Interviewer: The target is a cyclic nucleotide-binding domain-containing protein from Alphaproteobacteria: MNTTLEMMEKIPFFSGFSHEEKKLLAVSDRSFVRFKDGEVIIQQGDFENSAVFIILTGSASVRKEEYHNHIIDYIETGSIVGEAAFLVNGRSRMASIIADGVVETFTLDRNTLEQFDCALQLKITRKLAEIIVERLDKMHGAMAALID

The starting binder is a nanobody, numbered sequentially: QVQLQESGGGLVQAGGSLRLSCAASGRTSSLLVMGWFRQAPGKEREFVATINLISDRTYYTDSVKGRFTISRDNAKNTVYLQMNSLKPDDTAVYYCAALAQGGAMVRSEESYDYWGQGTQVTVSS

Structure prediction before any mutation:
Amino acid sequence: MNTTLEMMEKIPFFSGFSHEEKKLLAVSDRSFVRFKDGEVIIQQGDFENSAVFIILTGSASVRKEEYHNHIIDYIETGSIVGEAAFLVNGRSRMASIIADGVVETFTLDRNTLEQFDCALQLKITRKLAEIIVERLDKMHGAMAALID
Amino acid sequence: QVQLQESGGGLVQAGGSLRLSCAASGRTSSLLVMGWFRQAPGKEREFVATINLISDRTYYTDSVKGRFTISRDNAKNTVYLQMNSLKPDDTAVYYCAALAQGGAMVRSEESYDYWGQGTQVTVSS
């Protein structure tokens, strides 16, 4: 059985995709990336890697240089990270995401996205846009509190 | 739309135990994490414990590690918080919370989409 496809079936992001669409997403080994404990998934300040990651298994710590790279929170199975830099050119990564144990991801860069047919590209992009809007609204509230 | 209903709060002597329950109903298929926050009088609401609904991975705030256990019954969409060795400092309103698709940071209350009404836990000396 395809272990990537089995992992995708458990993740809510993929629940709106048909079985055939999930198969298409799962075909490329380039979209499946495994991280060892302590490996860097996203490095704060990076402009070169703009991929988006969906955590299929495992969890990761969130760290910022402003907090001396201490763990400030955790990212869990089912979460999407890196979507802002993926959708918007010229954005640097705002935090470091470090694997906490083994982490398996569905990973997508823009070149890979462009290889899908237009309908699938649109579906992926719309889902990511909805997520980023929800997060920006939540982060705006938190940032306003910190500015004072 | 998701609704959360807490139960199990009350008054207990220091050293005693309580079990909180949170039943989720509605469109629960998009939920990633369920957990508990608490707010003591005069304090900000704080993270207590969470469970990932896909992996069963759990996190606890340091002050409750070894005393509290979060668990779930997937068939009933219910999450439990078993609270043992209770201390007066555990006195608070306990809130069930759920984090939906796209959510990220599990300790940050701002990440949570759905909240219960809260249940009072009072630990007397």

Designer: Every structure and effect described here is computed by prediction rather than measured.

Interviewer: The first candidate is A104I/R107Y, in CDR3. A104 only grazes the target, while R107 lies against target D73 and Y74. Is this a better binder than the start?

Designer: No, it's predicted to be poorer. I104 reaches target I75 and R135, and Y107 keeps arginine's contacts, so the contacts don't explain the loss.

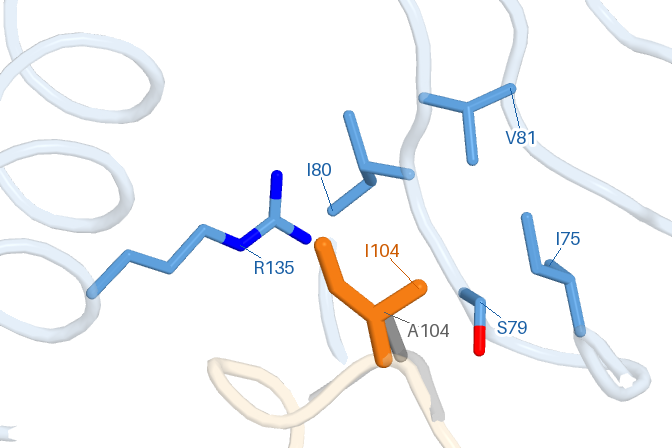
A104I is shown near target I75, V81 and R135, with the old side chain gray, the new one orange and target residues blue. Throughout, dashed lines are the polar contacts of just the one model drawn; the text goes by what most predictions agree on, which may be fewer bonds.

Interviewer: Explain how L32I/I54Y changes binding. L32 in CDR1 touches target P12 and G78; I54 in CDR2 touches target K10 and T77.

Designer: It sharply erodes predicted binding, and no reliable pose emerges. Tyrosine may be too bulky, but this pair cannot separate the two effects.

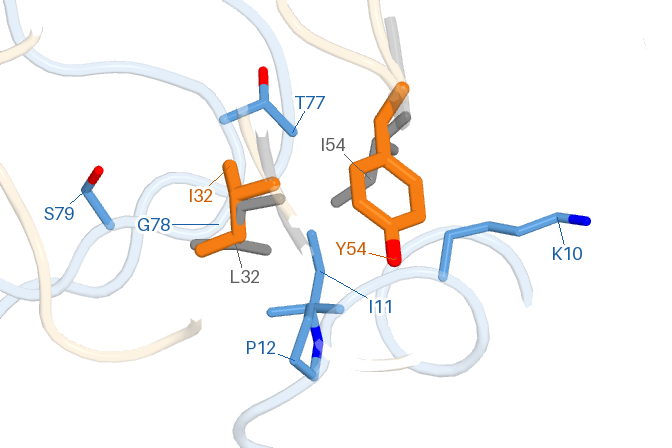
L32I/I54Y is shown near target K10, P12, T77 and G78.

Interviewer: Does L32I alone, beside target P12 and G78, improve binding, or is it a liability?

Designer: Neither; it's predicted to be neutral, so leucine stays. Isoleucine, the same size, keeps both contacts and adds target S79. That points to I54Y as the previous problem.

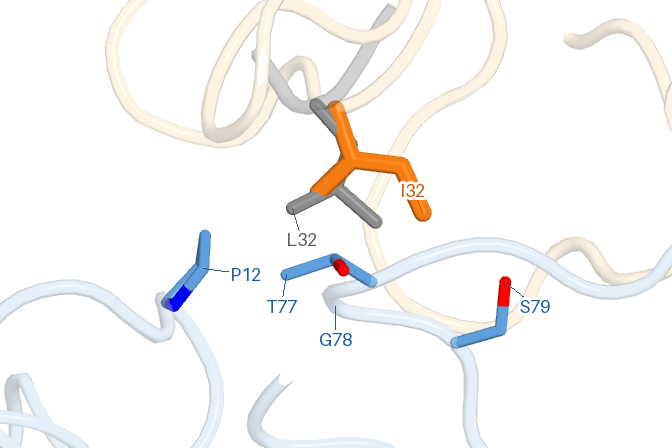
L32I is shown near target P12, G78 and S79.

Interviewer: Next is R57E/Y59D/S111G. In CDR2, R57 forms a salt bridge with target D100, and Y59 hydrogen-bonds to target S59 and E76. In CDR3, S111's backbone bonds to target K138. Is this a better binder?

Designer: No, it's predicted to be far poorer, with no dependable pose. The new carboxylates probably repel target D100 and E76, though no replacement is isolated.

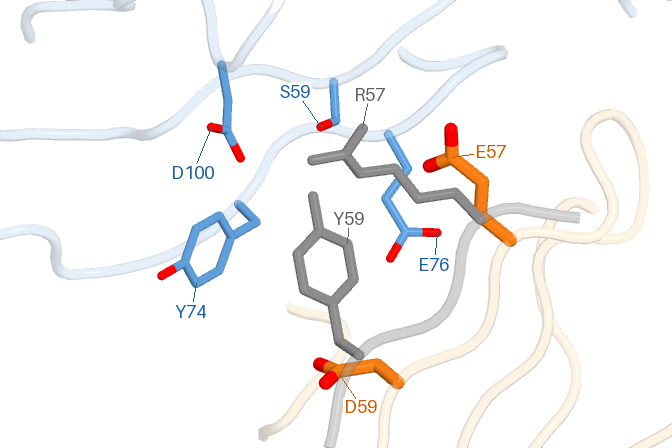
R57E/Y59D is shown near target S59, E76 and D100.

Interviewer: How does N52T/R57N/G103Q change binding? N52 in CDR2 hydrogen-bonds to target T77's backbone, R57 pairs with target D100, and G103's backbone in CDR3 bonds to target R135.

Designer: Predicted binding drops steeply, and the binder's placement becomes uncertain. Losing the salt bridge, altering the hydrogen-bond reach or crowding the glycine site could each contribute.

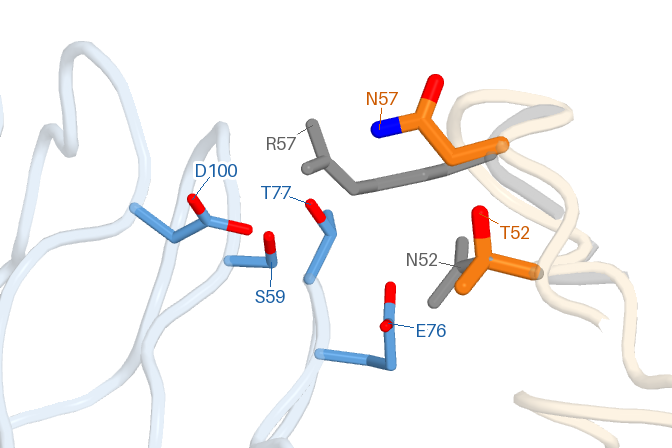
N52T/R57N is laid onto the earlier design's pose, near target S59, T77 and D100.

Interviewer: S55 in CDR2 just brushes target T77. Is S55K an improvement or a liability?

Designer: A large predicted liability, leaving no trustworthy pose. Serine's faint contact doesn't explain that; perhaps a long, positive side chain fits poorly near target K10.

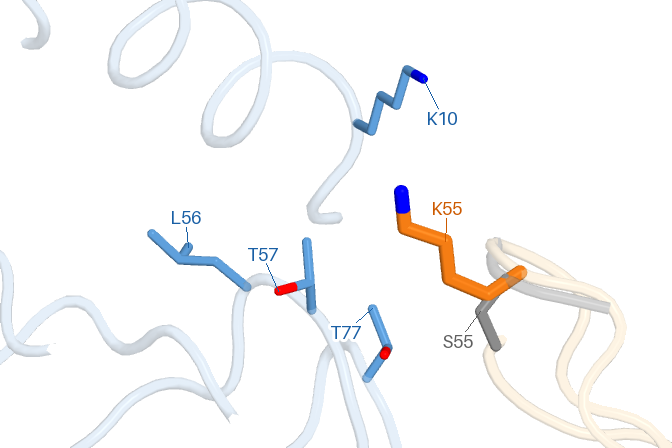
S55K is shown near target K10, L56 and T77.

Interviewer: Take A104W/M105F, in CDR3. A104 skims target I75 and R135, and M105 rests on target V62 and D73. Does this version bind better?

Designer: No, it's predicted to bind more poorly. W104 meets target R135, F105 keeps methionine's partners, and binder V33 reaches target E76. However, binder V106 loses its backbone hydrogen bond with target Y74, suggesting that the added bulk displaces the loop.

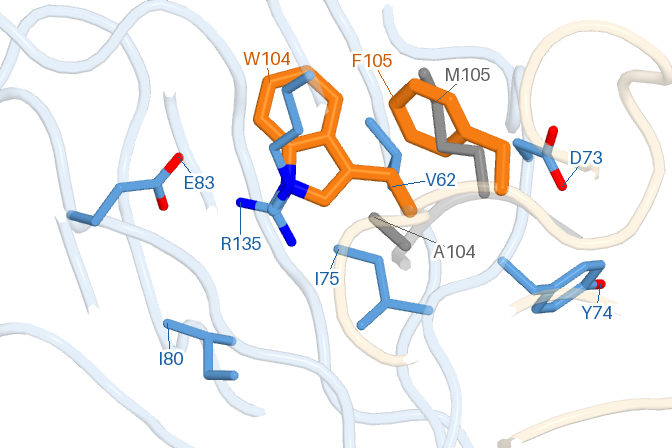
A104W/M105F is shown near target V62, D73, Y74 and R135.

Interviewer: Explain what L32V does to binding, where leucine meets target P12 and G78.

Designer: It erodes predicted binding. Valine touches the same residues but, being shorter, may fill the space less snugly.

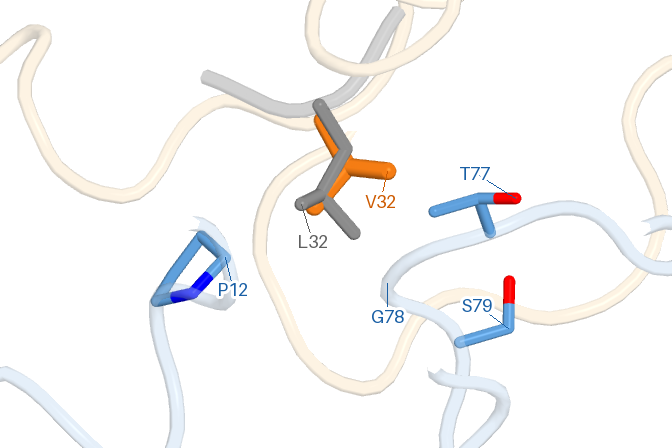
L32V is shown near target P12 and G78.

Interviewer: I54 leans on target K10 and T77. Does I54S help or hurt?

Designer: It hurts predicted binding greatly, and no clear pose remains. Small, polar serine presumably cannot replace isoleucine's hydrophobic packing. The start remains the best design so far.

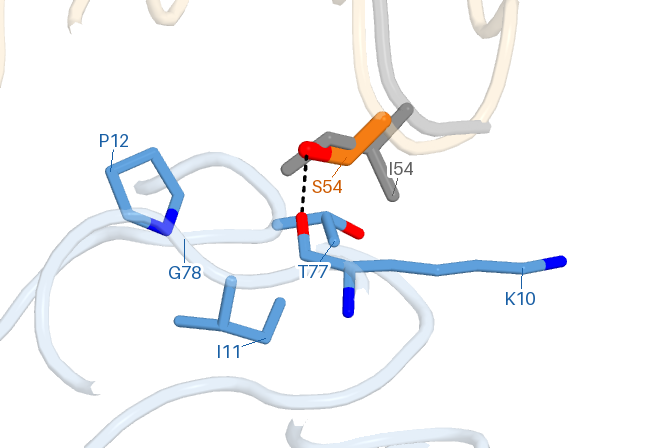
I54S is shown near target K10, I11 and T77.

Interviewer: Is M105Y/R107F a better binder? M105 touches target V62 and D73, and R107 touches target D73 and Y74.

Designer: Yes, it's predicted to be better, and both replacements carry forward. Those contacts persist and Y105 adds target I75, although binder R57 loses its packing against target S59. The rings may cover the target's strands more fully, but neither earns separate credit.

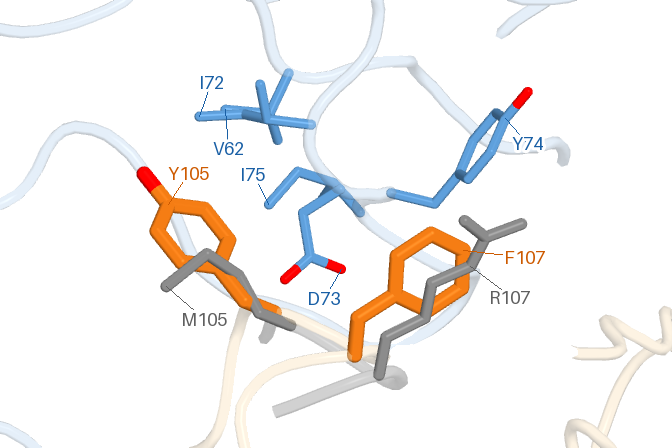
M105Y/R107F is shown near target V62, D73, Y74 and I75.

Interviewer: How does A104L/Y105S change binding? A104 still makes little contact, while Y105 covers target V62, D73 and I75.

Designer: It severely erodes predicted binding, leaving the pose unresolved. Removing the ring's broad contact is a plausible cause, though leucine's part is unknown from this pair.

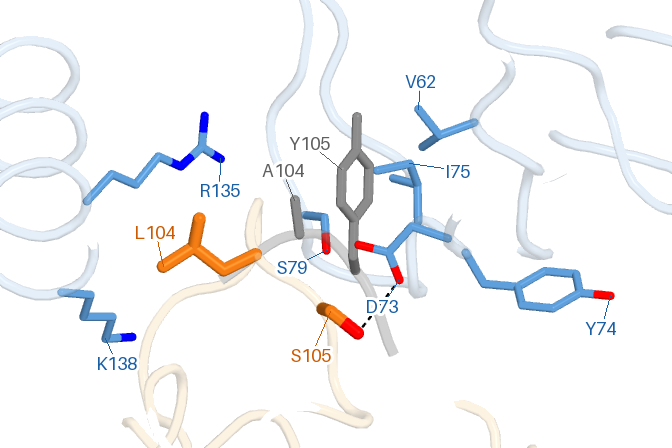
A104L/Y105S is shown near target V62, D73, I75 and R135.

Interviewer: Does Y59L/A104L/V106I improve binding, or is it a liability? Y59 touches target Y74 and E76, and A104 grazes target I75 and R135. V106 touches target E76, and its backbone bonds to target D73 and Y74.

Designer: It improves predicted binding and becomes the best design so far. L104 nestles against target I75, V81 and R135, while I106 keeps the backbone bonds and adds packing against target Y74. L59 gives up target E76, which now pairs with binder R57. Better hydrophobic filling and that salt bridge probably outweigh backbone bonds lost at binder S108 and S111, but the credit belongs to the set.

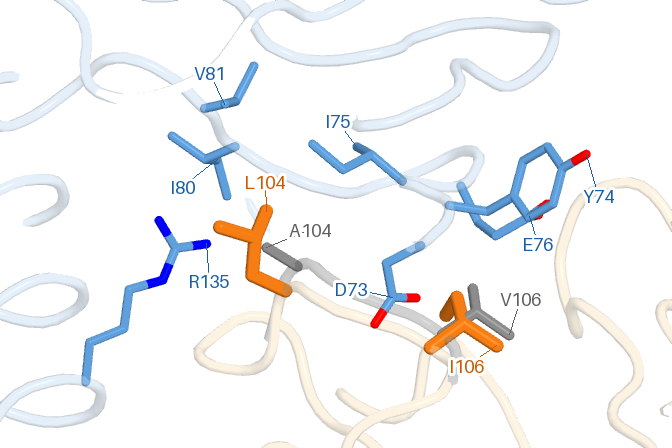
A104L/V106I is shown near target Y74, I75, V81 and R135.

Interviewer: Next is Y105S/I106V. Y105 covers target V62, D73 and I75; I106 lies against target Y74 and E76. Is it better than the best design so far?

Designer: No, it's predicted to be far poorer, without a credible pose. Valine supported a pose earlier, so suspicion again falls on losing tyrosine.

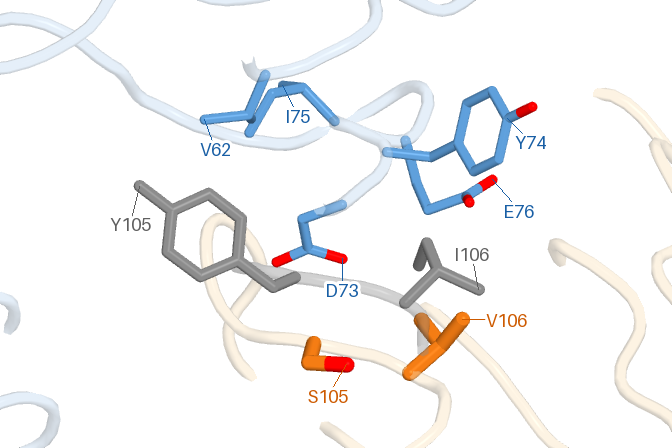
Y105S/I106V is shown near target V62, D73, Y74 and E76.

Interviewer: Explain how L59Y/Q101M/L104W changes binding. L59 touches target Y74, Q101 in CDR3 hydrogen-bonds to target F13's backbone, and L104 contacts target I75, V81 and R135.

Designer: It erodes predicted binding. Y59 regains its hydrogen bonds, but binder R57 loses its bridge to target E76. M101 touches target P12, F13 and I131 without glutamine's hydrogen bond, and W104 keeps only target R135. Tryptophan may be too large, though any of these losses could matter.

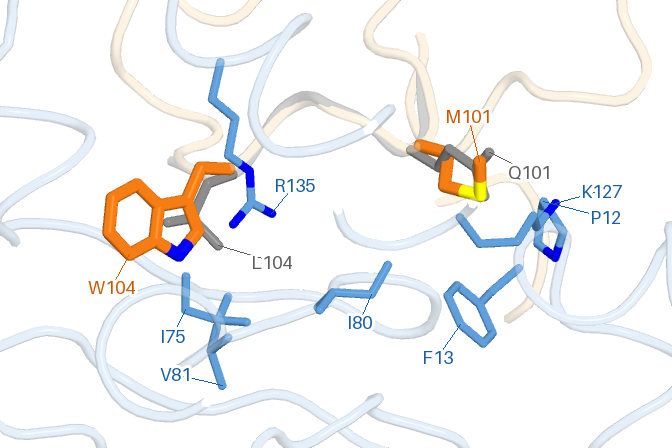
Q101M/L104W is shown near target F13, I75, V81 and R135.

Interviewer: V33 in CDR1 has no consistent target contact. Is V33D an improvement or a liability?

Designer: It's a predicted improvement and is kept. D33 only skims target E76, but binder N52 gains packing against target E76 and T77. Direct contact doesn't explain an acid helping beside another acid; the benefit may come from the neighbouring loop settling differently.

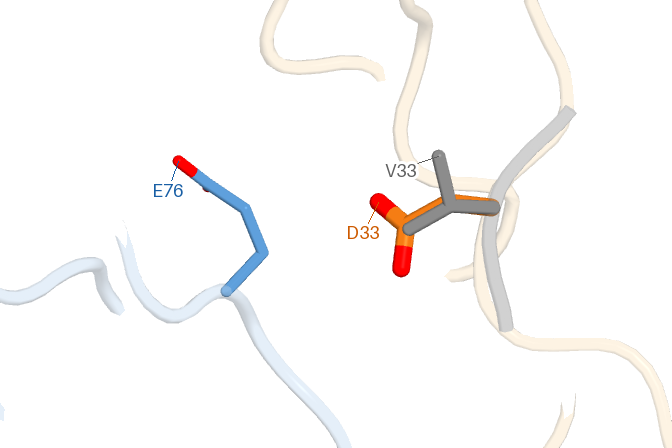
V33D is shown near target E76.

Interviewer: Is R57A/S111K a better binder? R57 bridges to target E76 and D100 and hydrogen-bonds to target S59, while S111 hardly reaches target K138.

Designer: No, it's predicted to be much poorer, with no reliable placement. Alanine cannot make arginine's polar contacts, and lysine may repel target K138; either could be responsible.

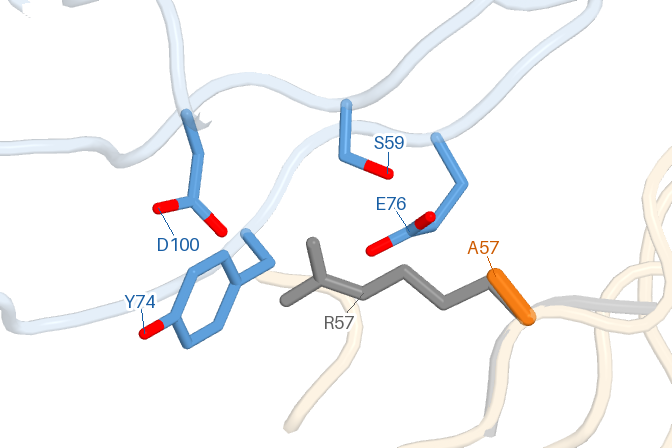
R57A is laid onto the earlier design's pose, near target S59, E76 and D100.

Interviewer: How does I54F/G102R change binding? I54 touches target K10, I11 and T77, and G102's backbone in CDR3 bonds to target E134 and R135.

Designer: It greatly erodes predicted binding, and the pose is undetermined. Phenylalanine may crowd its site, while arginine brings bulk and positive charge near target R135 and K138. Their effects aren't separated.

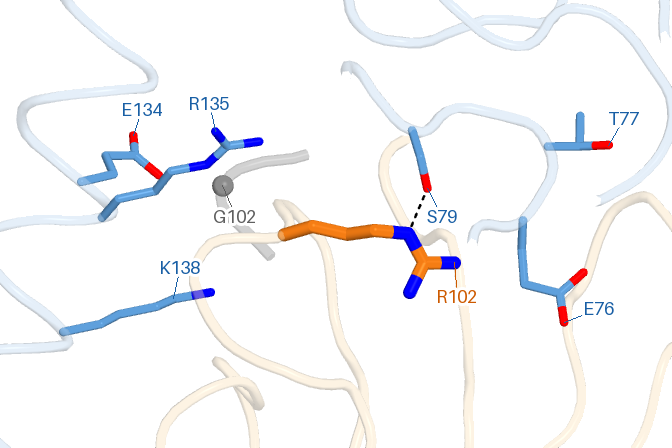
G102R is shown near target E134, R135 and K138.

Interviewer: L32 still rests on target P12 and G78. Does L32V help the best design so far, or is it a liability?

Designer: It's again a predicted liability, so leucine stays. Valine keeps both partners and binder S111 regains its backbone bond to target K138, but binder N52 loses target E76. The shorter side chain may loosen nearby packing.

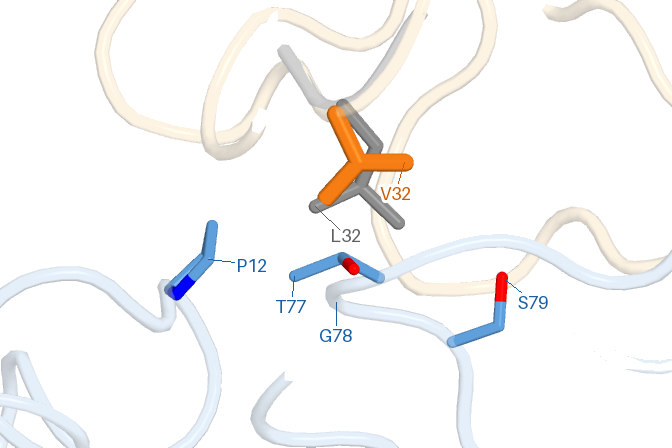
L32V is shown near target P12, T77 and G78.

Interviewer: Which design is best overall?

Designer: V33D/Y59L/A104L/M105Y/V106I/R107F has a confidently modelled interface and is predicted to bind far better than the start: QVQLQESGGGLVQAGGSLRLSCAASGRTSSLLDMGWFRQAPGKEREFVATINLISDRTLYTDSVKGRFTISRDNAKNTVYLQMNSLKPDDTAVYYCAALAQGGLYIFSEESYDYWGQGTQVTVSS

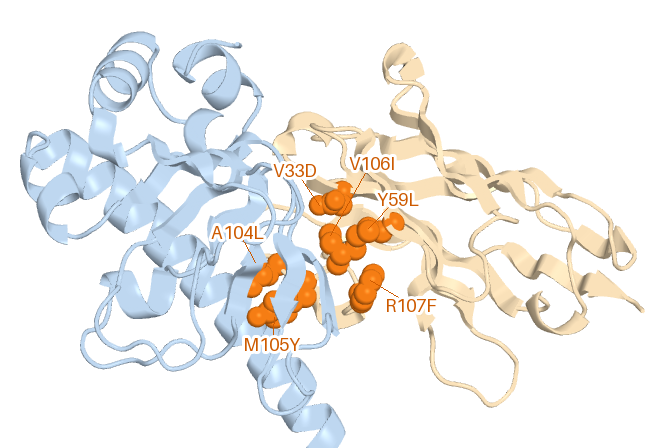
The final complex is shown with the target pale blue, the binder pale orange and side chains that differ from the start as orange spheres.

Interviewer: What does this target want from a binder?

Designer: The predictions favor a CDR3 whose backbone bonds to target D73 and Y74 while its side chains cover the nearby strands: leucine at binder position 104, tyrosine at 105, isoleucine at 106 and phenylalanine at 107. These, like leucine at 59, arrive in groups, so their individual worth is uncertain. Binder Q101, G102 and G103 supply hydrogen bonds, and D113 pairs with target K138.

Elsewhere on the binder, they favor leucine or isoleucine at 32, aspartate at 33, isoleucine at 54 and small serine at 55, with N52 bonding to target T77 and positive R57 facing target E76 and D100. They disfavor valine at 32, serine at 54 and lysine at 55. Combined replacements also argue against aromatics at 54, losing arginine at 57, large side chains at 102 or 103, tryptophan at 104 and serine at 105.